Client: The site on this archaeal EthD domain-containing protein mixes acidic side chains with hydrophobic ones. How can an antibody Fv accommodate both?

The target: MVKLVLLKKPREGVSRDELIDYLRTVHGPHNSQLPGVDYTLSVQVDPAEEDAIPEDREHYDSSGTVPVDPADTRYDTLEIHEFDSIDDLIAAHSTDHSEEAEQGLHDVIDFEDEIAFVVRDEQLEG

The starting design: VH: QVQLQQSGAELVKPGASVKLSCKASGYTPILSRMNWVRQRPEQGLEWIGWIVLGADYTQYNEKFKGKATLTTDTSSSTAYMQLSRLTSEDSAVYFCARRFWRQPNGYWGQGTLVTVSA VL: DIVMTQSPATLSVTPGDRVSLSCRASQSVKGYLHWYQQKSHESPRLLIKYADERASGIPSRFSGSGSGSDFTLSINSVEPEDVGVYYCQNSRGQLKTFGAGTKLELK

Predicted complex (target, then binder):
């Protein structure tokens, strides 16, 4: 089992909310149809949202001391494309479906800013 | 600096086959594609096809189906193109070009001259 | 199959001229079109990506515009080193076809 991990931030002139909306409504649904994929979209927690940081943690400074501060991380979203094998991952990303999704994405991110890598989970014993 | 090294020039007879190589130096990101391009004397660029480096996933220009066969060797990050049943119309320079992640072809090989002469 | 048509086939210029090269696609390629420069006896070089973004190291006198089916490469003030052939390439979908090229030469 392997996972393609993708970190994104908006291109110049695109807001965080515009990127997230595009991923939720266009890119994510498109990628969820890749052959053999289990697709997950994660959105970086915005500390300014009422339910993001509990009230009993008032000592947390979102500007510099807690790693979940969006201003400090430079990336707003994480996506996982999970597959049974590396061969399945390669096959799914070699389709016409994948080509169309990739090209539509250029409108909301600069591809030079995207970070992508492949991982395998290790289950650790407690 | 040079990241794509192509095999040397070929002088062959009509009807023969030739196998050209293009070796990518250094690390090859997963999902990298090698494109092949023909340029006949005093003519423009013709896209032949691409292959995923380390896999057998290919796409061909319909014009070159049956003429070109693309393969790869994962252990050496090398792409190959076999040209079959050569005629004088196949005399050309053949380039390889690698697509980096989501970018157009940013790196080109130096080209391989193929001359088909009776 | 998307056919890329470039015009003119040859453009004779004087250094300092402002020039425009045309590329038309038989079907919409949206913004997924690239421009390459090939100087005599050299490999092609990526010039403009995605219709209007200069590739790394490309001088600011080069610019691209257009979307859909009609694209233009502009050279604001031609320099003698710009002599060569310019190709557009479709990048929409899996077929990556080139236009026939426009040769830029000095008068």

Consultant: Burying a carboxylate costs hydration unless a polar partner compensates, while hydrocarbon needs a close fit. All structures and binding outcomes here are computed, not measured. HC and LC mark the binder's heavy and light chains, each numbered sequentially. Each step is compared with the reference, the best design so far.

Client: What does the substitution LC Arg92→Thr do in CDR-L3?

Consultant: It is expected to bind about as well as the start, which remains the reference. Arginine rests against target Gln103 and the shorter threonine only grazes it, so that contact seems dispensable.

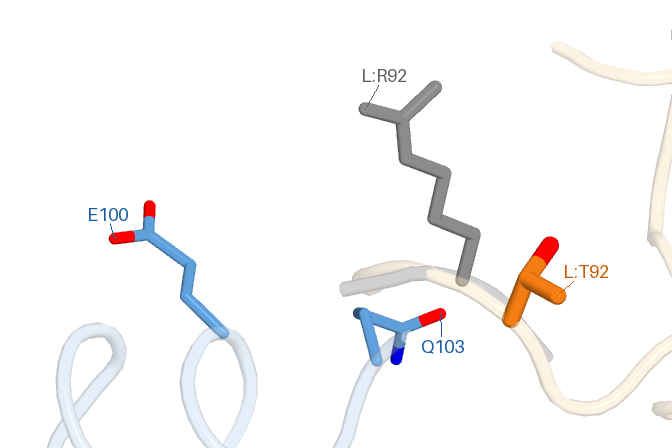
LC Arg92→Thr near target Glu100 and Gln103, with the old side chain gray, the new one orange and target residues blue. These views use one predicted model apiece and draw its polar contacts as dashes; a bond that most other predictions lack is treated as absent in the text.

Client: How about HC Arg99→Tyr / LC Tyr50→Leu, in CDR-H3 and CDR-L2?

Consultant: This is expected to be a weaker binder, so neither is kept. The new tyrosine loses arginine's salt bridges to target Glu99 and Glu102, while leucine preserves packing against target His106 and Phe111. I suspect the lost charge, though this step cannot separate the substitutions.

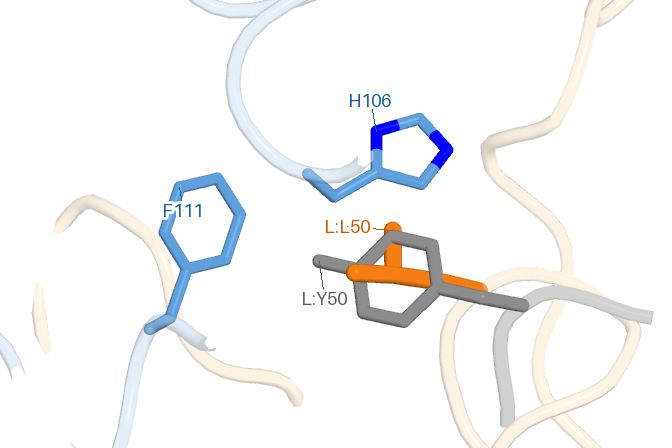
LC Tyr50→Leu beside target His106 and Phe111.

Client: And HC Pro29→Phe / LC Glu53→Asp, in CDR-H1 and CDR-L2?

Consultant: Together they give what is expected to be a stronger binder, our new reference. Proline has no lasting contact, whereas phenylalanine lies against target Leu4, Ala116 and Phe117 on the strands. Aspartate keeps the salt bridge to target Arg11, trades a hydrogen bond to His106 for packing, and sits near the like-charged Asp110. Covering hydrophobic surface plausibly helps, but neither substitution can be credited alone.

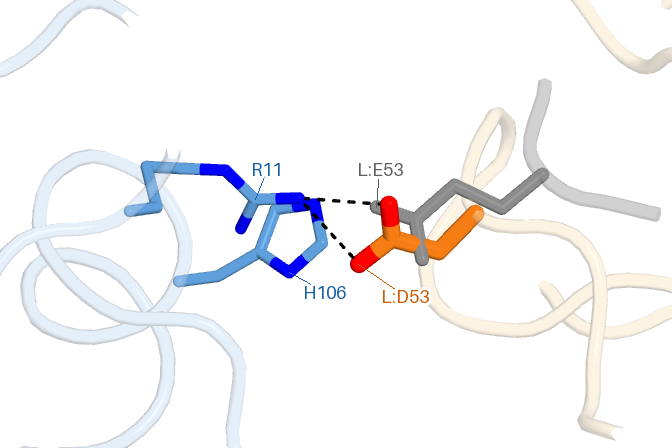
LC Glu53→Asp beside target Arg11 and His106.

Client: What happens with HC Trp101→Arg in CDR-H3?

Consultant: A far weaker binder is expected, and tryptophan stays. Its ring sits against target Leu4, Leu6 and His93 and hydrogen-bonds to Glu114. Arginine manages only a hydrogen bond to Glu114's backbone, probably a poor exchange for that nonpolar packing.

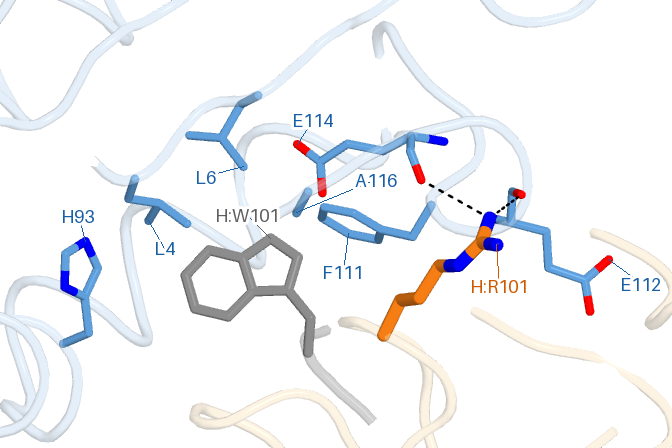
HC Trp101→Arg among target Leu4, Leu6, His93 and Glu114.

Client: What about LC Arg92→Lys?

Consultant: Predicted binding hardly moves, so the reference stands. Both are positive, and neither holds a contact with the target in this design.

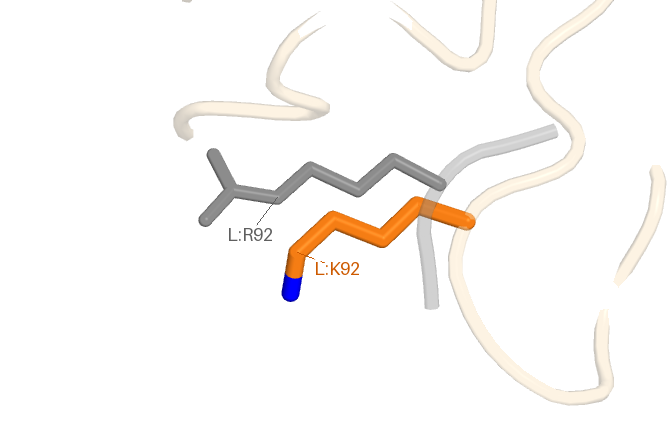
LC Arg92→Lys, with no target residue close enough to draw.

Client: And LC Arg54→Ser / LC Arg92→Lys, involving CDR-L2 as well?

Consultant: The pair is expected to be neither stronger nor weaker, and is dropped. Neither position engages the target before or after, which may explain why losing a charge matters so little.

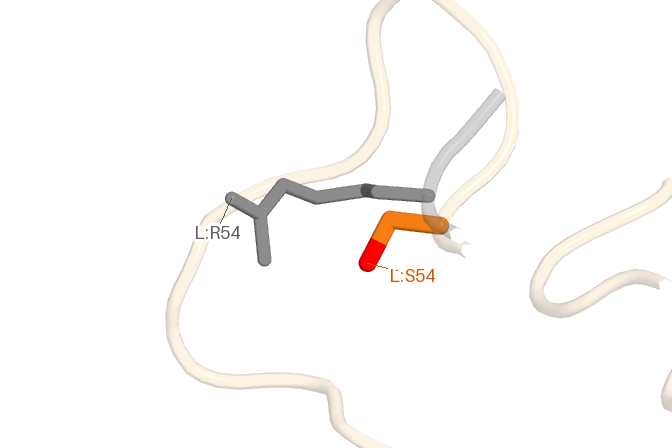
LC Arg54→Ser, with no target residue within drawing range.

Client: How does HC Gly54→His fare in CDR-H2?

Consultant: It is expected to match the reference, so glycine remains. Both residues merely brush target Ile90, and the added ring apparently finds little to grip.

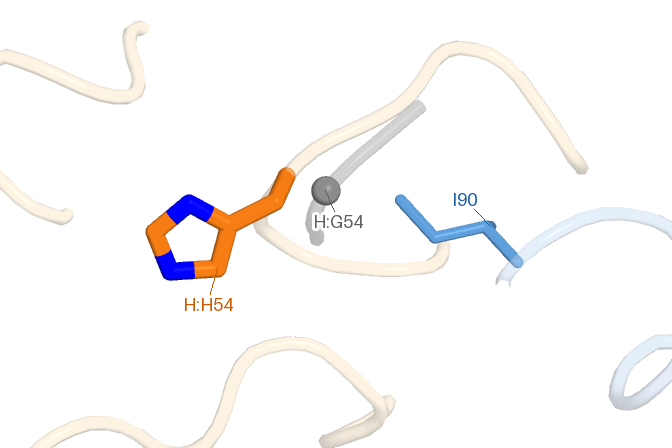
HC Gly54→His near target Ile90.

Client: What comes of LC Ala55→Lys in CDR-L2?

Consultant: We expect a stronger binder, and it becomes the reference. Alanine scarcely reaches target Glu112, but lysine forms a salt bridge with it. A long, positive side chain appears to suit this acidic loop-side edge of the site.

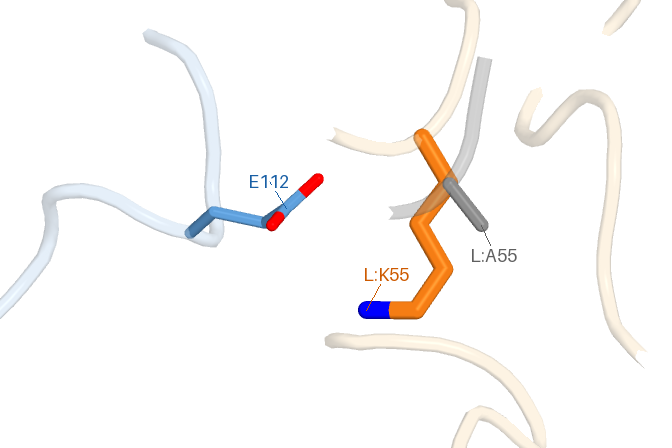
LC Ala55→Lys beside target Glu112.

Client: And LC Tyr32→Ser in CDR-L1?

Consultant: The serine version is expected to be a stronger binder and takes over as the reference. Tyrosine packs against target Glu102 and Gln103 and hydrogen-bonds to the helix backbone; serine just hydrogen-bonds to Gln103. Elsewhere, salt bridges appear from LC Lys30 to target Glu100 and from LC Asp52 to target Arg11, while hydrogen bonds to His106 disappear. Perhaps the smaller residue lets the loops settle differently, since its own contacts do not explain the gain.

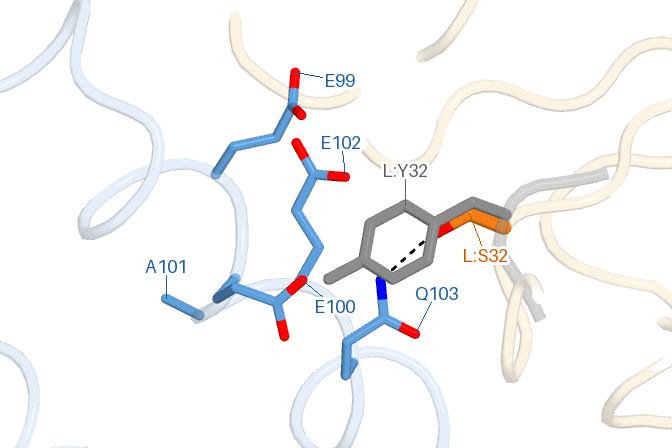
LC Tyr32→Ser beside target Glu99, Glu100, Glu102 and Gln103.

Client: What does HC Arg99→Tyr do by itself?

Consultant: The result is expected to be a weaker binder, so arginine stays. Its salt bridge with target Glu102 gives way to a glancing touch. This suggests the same substitution contributes to the earlier pair's decline.

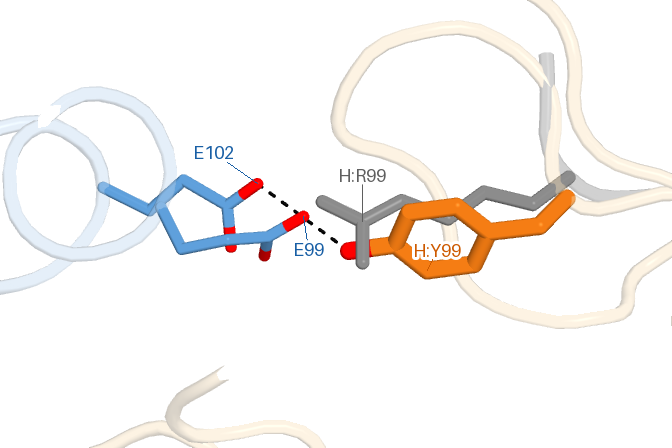
HC Arg99→Tyr near target Glu99 and Glu102.

Client: How about HC Arg102→Gly in CDR-H3?

Consultant: That is expected to be a much weaker binder and is discarded. Arginine hydrogen-bonds to the backbone of target Ser98 and lies along Glu102 and Phe111. Glycine hardly meets Phe111, and neighboring HC Gln103 also loses hold of that residue. An unfilled space and a looser loop could both contribute.

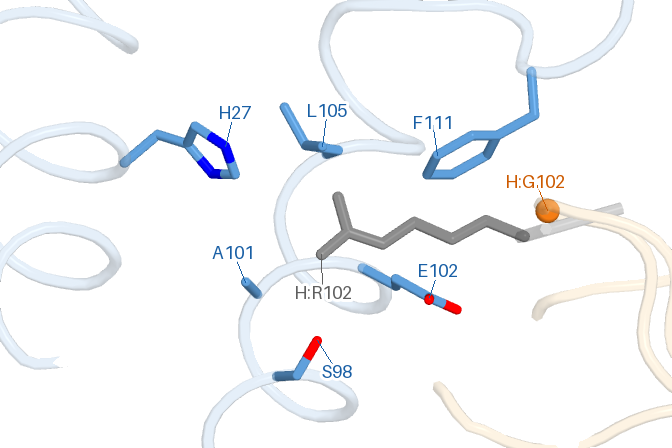
HC Arg102→Gly among target Ser98, Glu102 and Phe111.

Client: And HC Arg33→Tyr in CDR-H1?

Consultant: Here a weaker binder is expected, leaving the reference unchanged. Tyrosine hydrogen-bonds to target Ser94 and the His93 backbone, but sacrifices the salt bridge with Glu99. Neutral hydrogen bonds seem insufficient to replace that charge pairing.

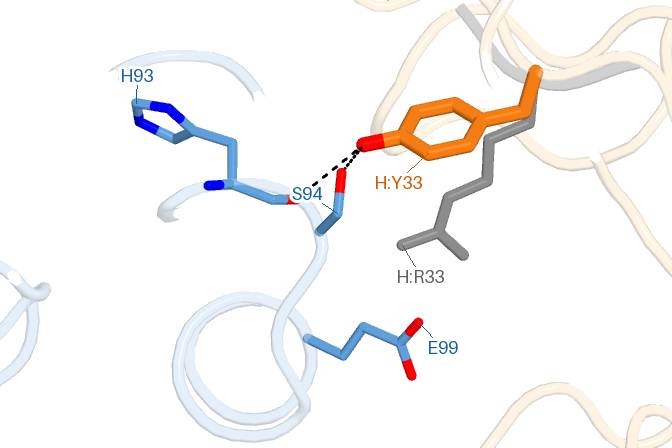
HC Arg33→Tyr near target His93, Ser94 and Glu99.

Client: What of HC Trp101→Arg on the current reference?

Consultant: It is expected to be a far weaker binder here too, so tryptophan is retained. Arginine now forms a salt bridge with target Glu114, yet again loses the packing on Leu4, Leu6 and His93. Even a matched charge apparently cannot replace the ring.

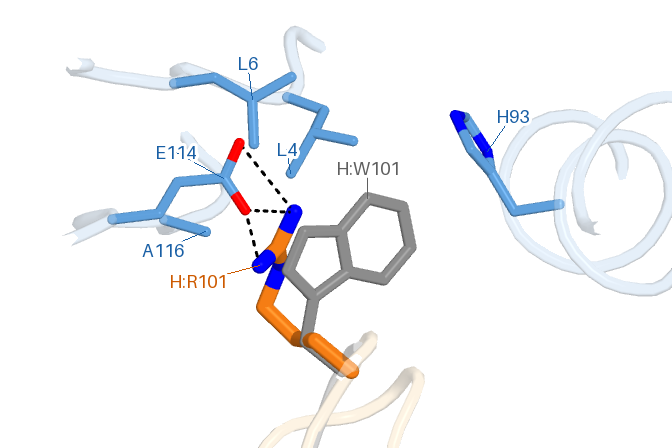
HC Trp101→Arg beside target Leu4, Leu6, His93 and Glu114.

Client: How does HC Arg99→Ser fare?

Consultant: Serine is expected to make a weaker binder and is not adopted. The salt bridge to target Glu102 vanishes, and serine finds no stable partner. With both small and bulky neutral residues falling short, the missing charge is the likely cause.

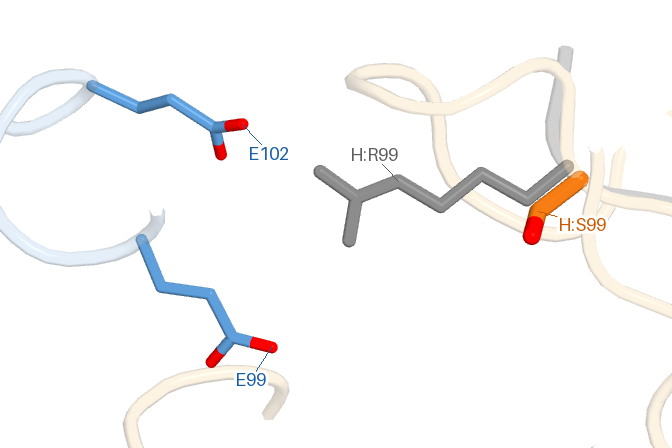
HC Arg99→Ser near target Glu99 and Glu102.

Client: And HC Arg102→Lys?

Consultant: Binding is expected to be essentially unchanged, and the reference keeps arginine. Lysine preserves the hydrogen bond to target Ser98's backbone and the packing against Phe111, though not against Glu102. Set beside glycine, this suggests that a long, positive hydrogen-bond donor suffices.

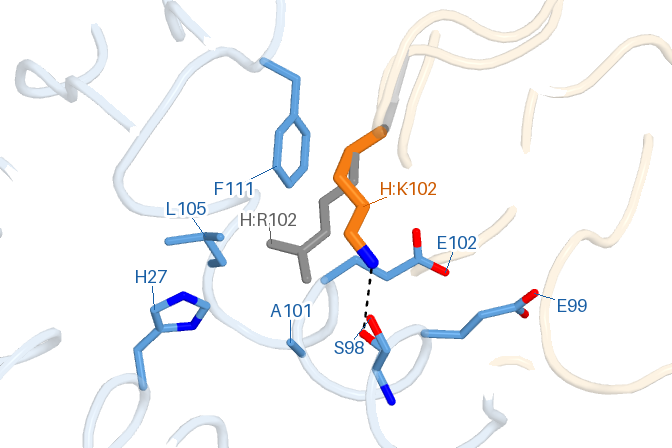
HC Arg102→Lys among target Ser98, Glu102 and Phe111.

Client: Which design comes out best overall?

Consultant: The one carrying HC Pro29→Phe / LC Tyr32→Ser / LC Glu53→Asp / LC Ala55→Lys. It is expected to be a far stronger binder than the start, with a confidently modelled interface.

Its sequence: VH: QVQLQQSGAELVKPGASVKLSCKASGYTFILSRMNWVRQRPEQGLEWIGWIVLGADYTQYNEKFKGKATLTTDTSSSTAYMQLSRLTSEDSAVYFCARRFWRQPNGYWGQGTLVTVSA VL: DIVMTQSPATLSVTPGDRVSLSCRASQSVKGSLHWYQQKSHESPRLLIKYADDRKSGIPSRFSGSGSGSDFTLSINSVEPEDVGVYYCQNSRGQLKTFGAGTKLELK

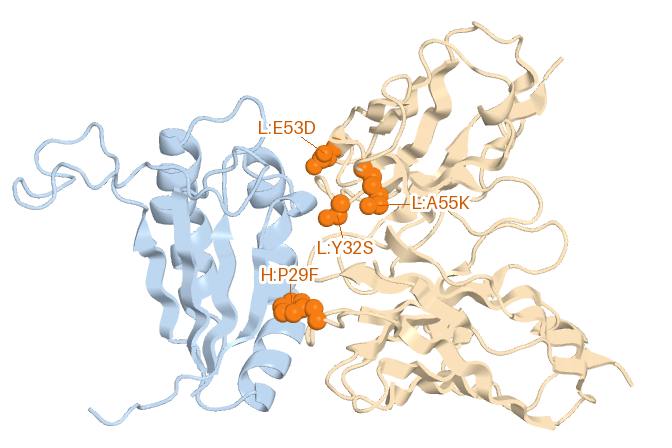
The final complex, with the target pale blue, the binder pale orange and side chains differing from the start as orange spheres.

Client: So what does this target want from a binder?

Consultant: The predictions favor nonpolar cover on the strands and positive charge along the acidic surface. HC Trp101 against target Leu4, Leu6 and His93 matters greatly, as does a long arginine or lysine at HC 102, reaching Ser98 and Phe111. HC Phe29 extends the cover, though its benefit is seen only together with LC Asp53.

They also favor HC Arg33, HC Arg99 and LC Lys55, paired respectively with target Glu99, Glu102 and Glu112, and serine over tyrosine at LC 32. HC 54, LC 54 and LC 92 tolerate the substitutions tried. They argue against neutralizing HC 33 or HC 99, stripping the side chain from HC 102, or trading the ring of HC Trp101 for a charge.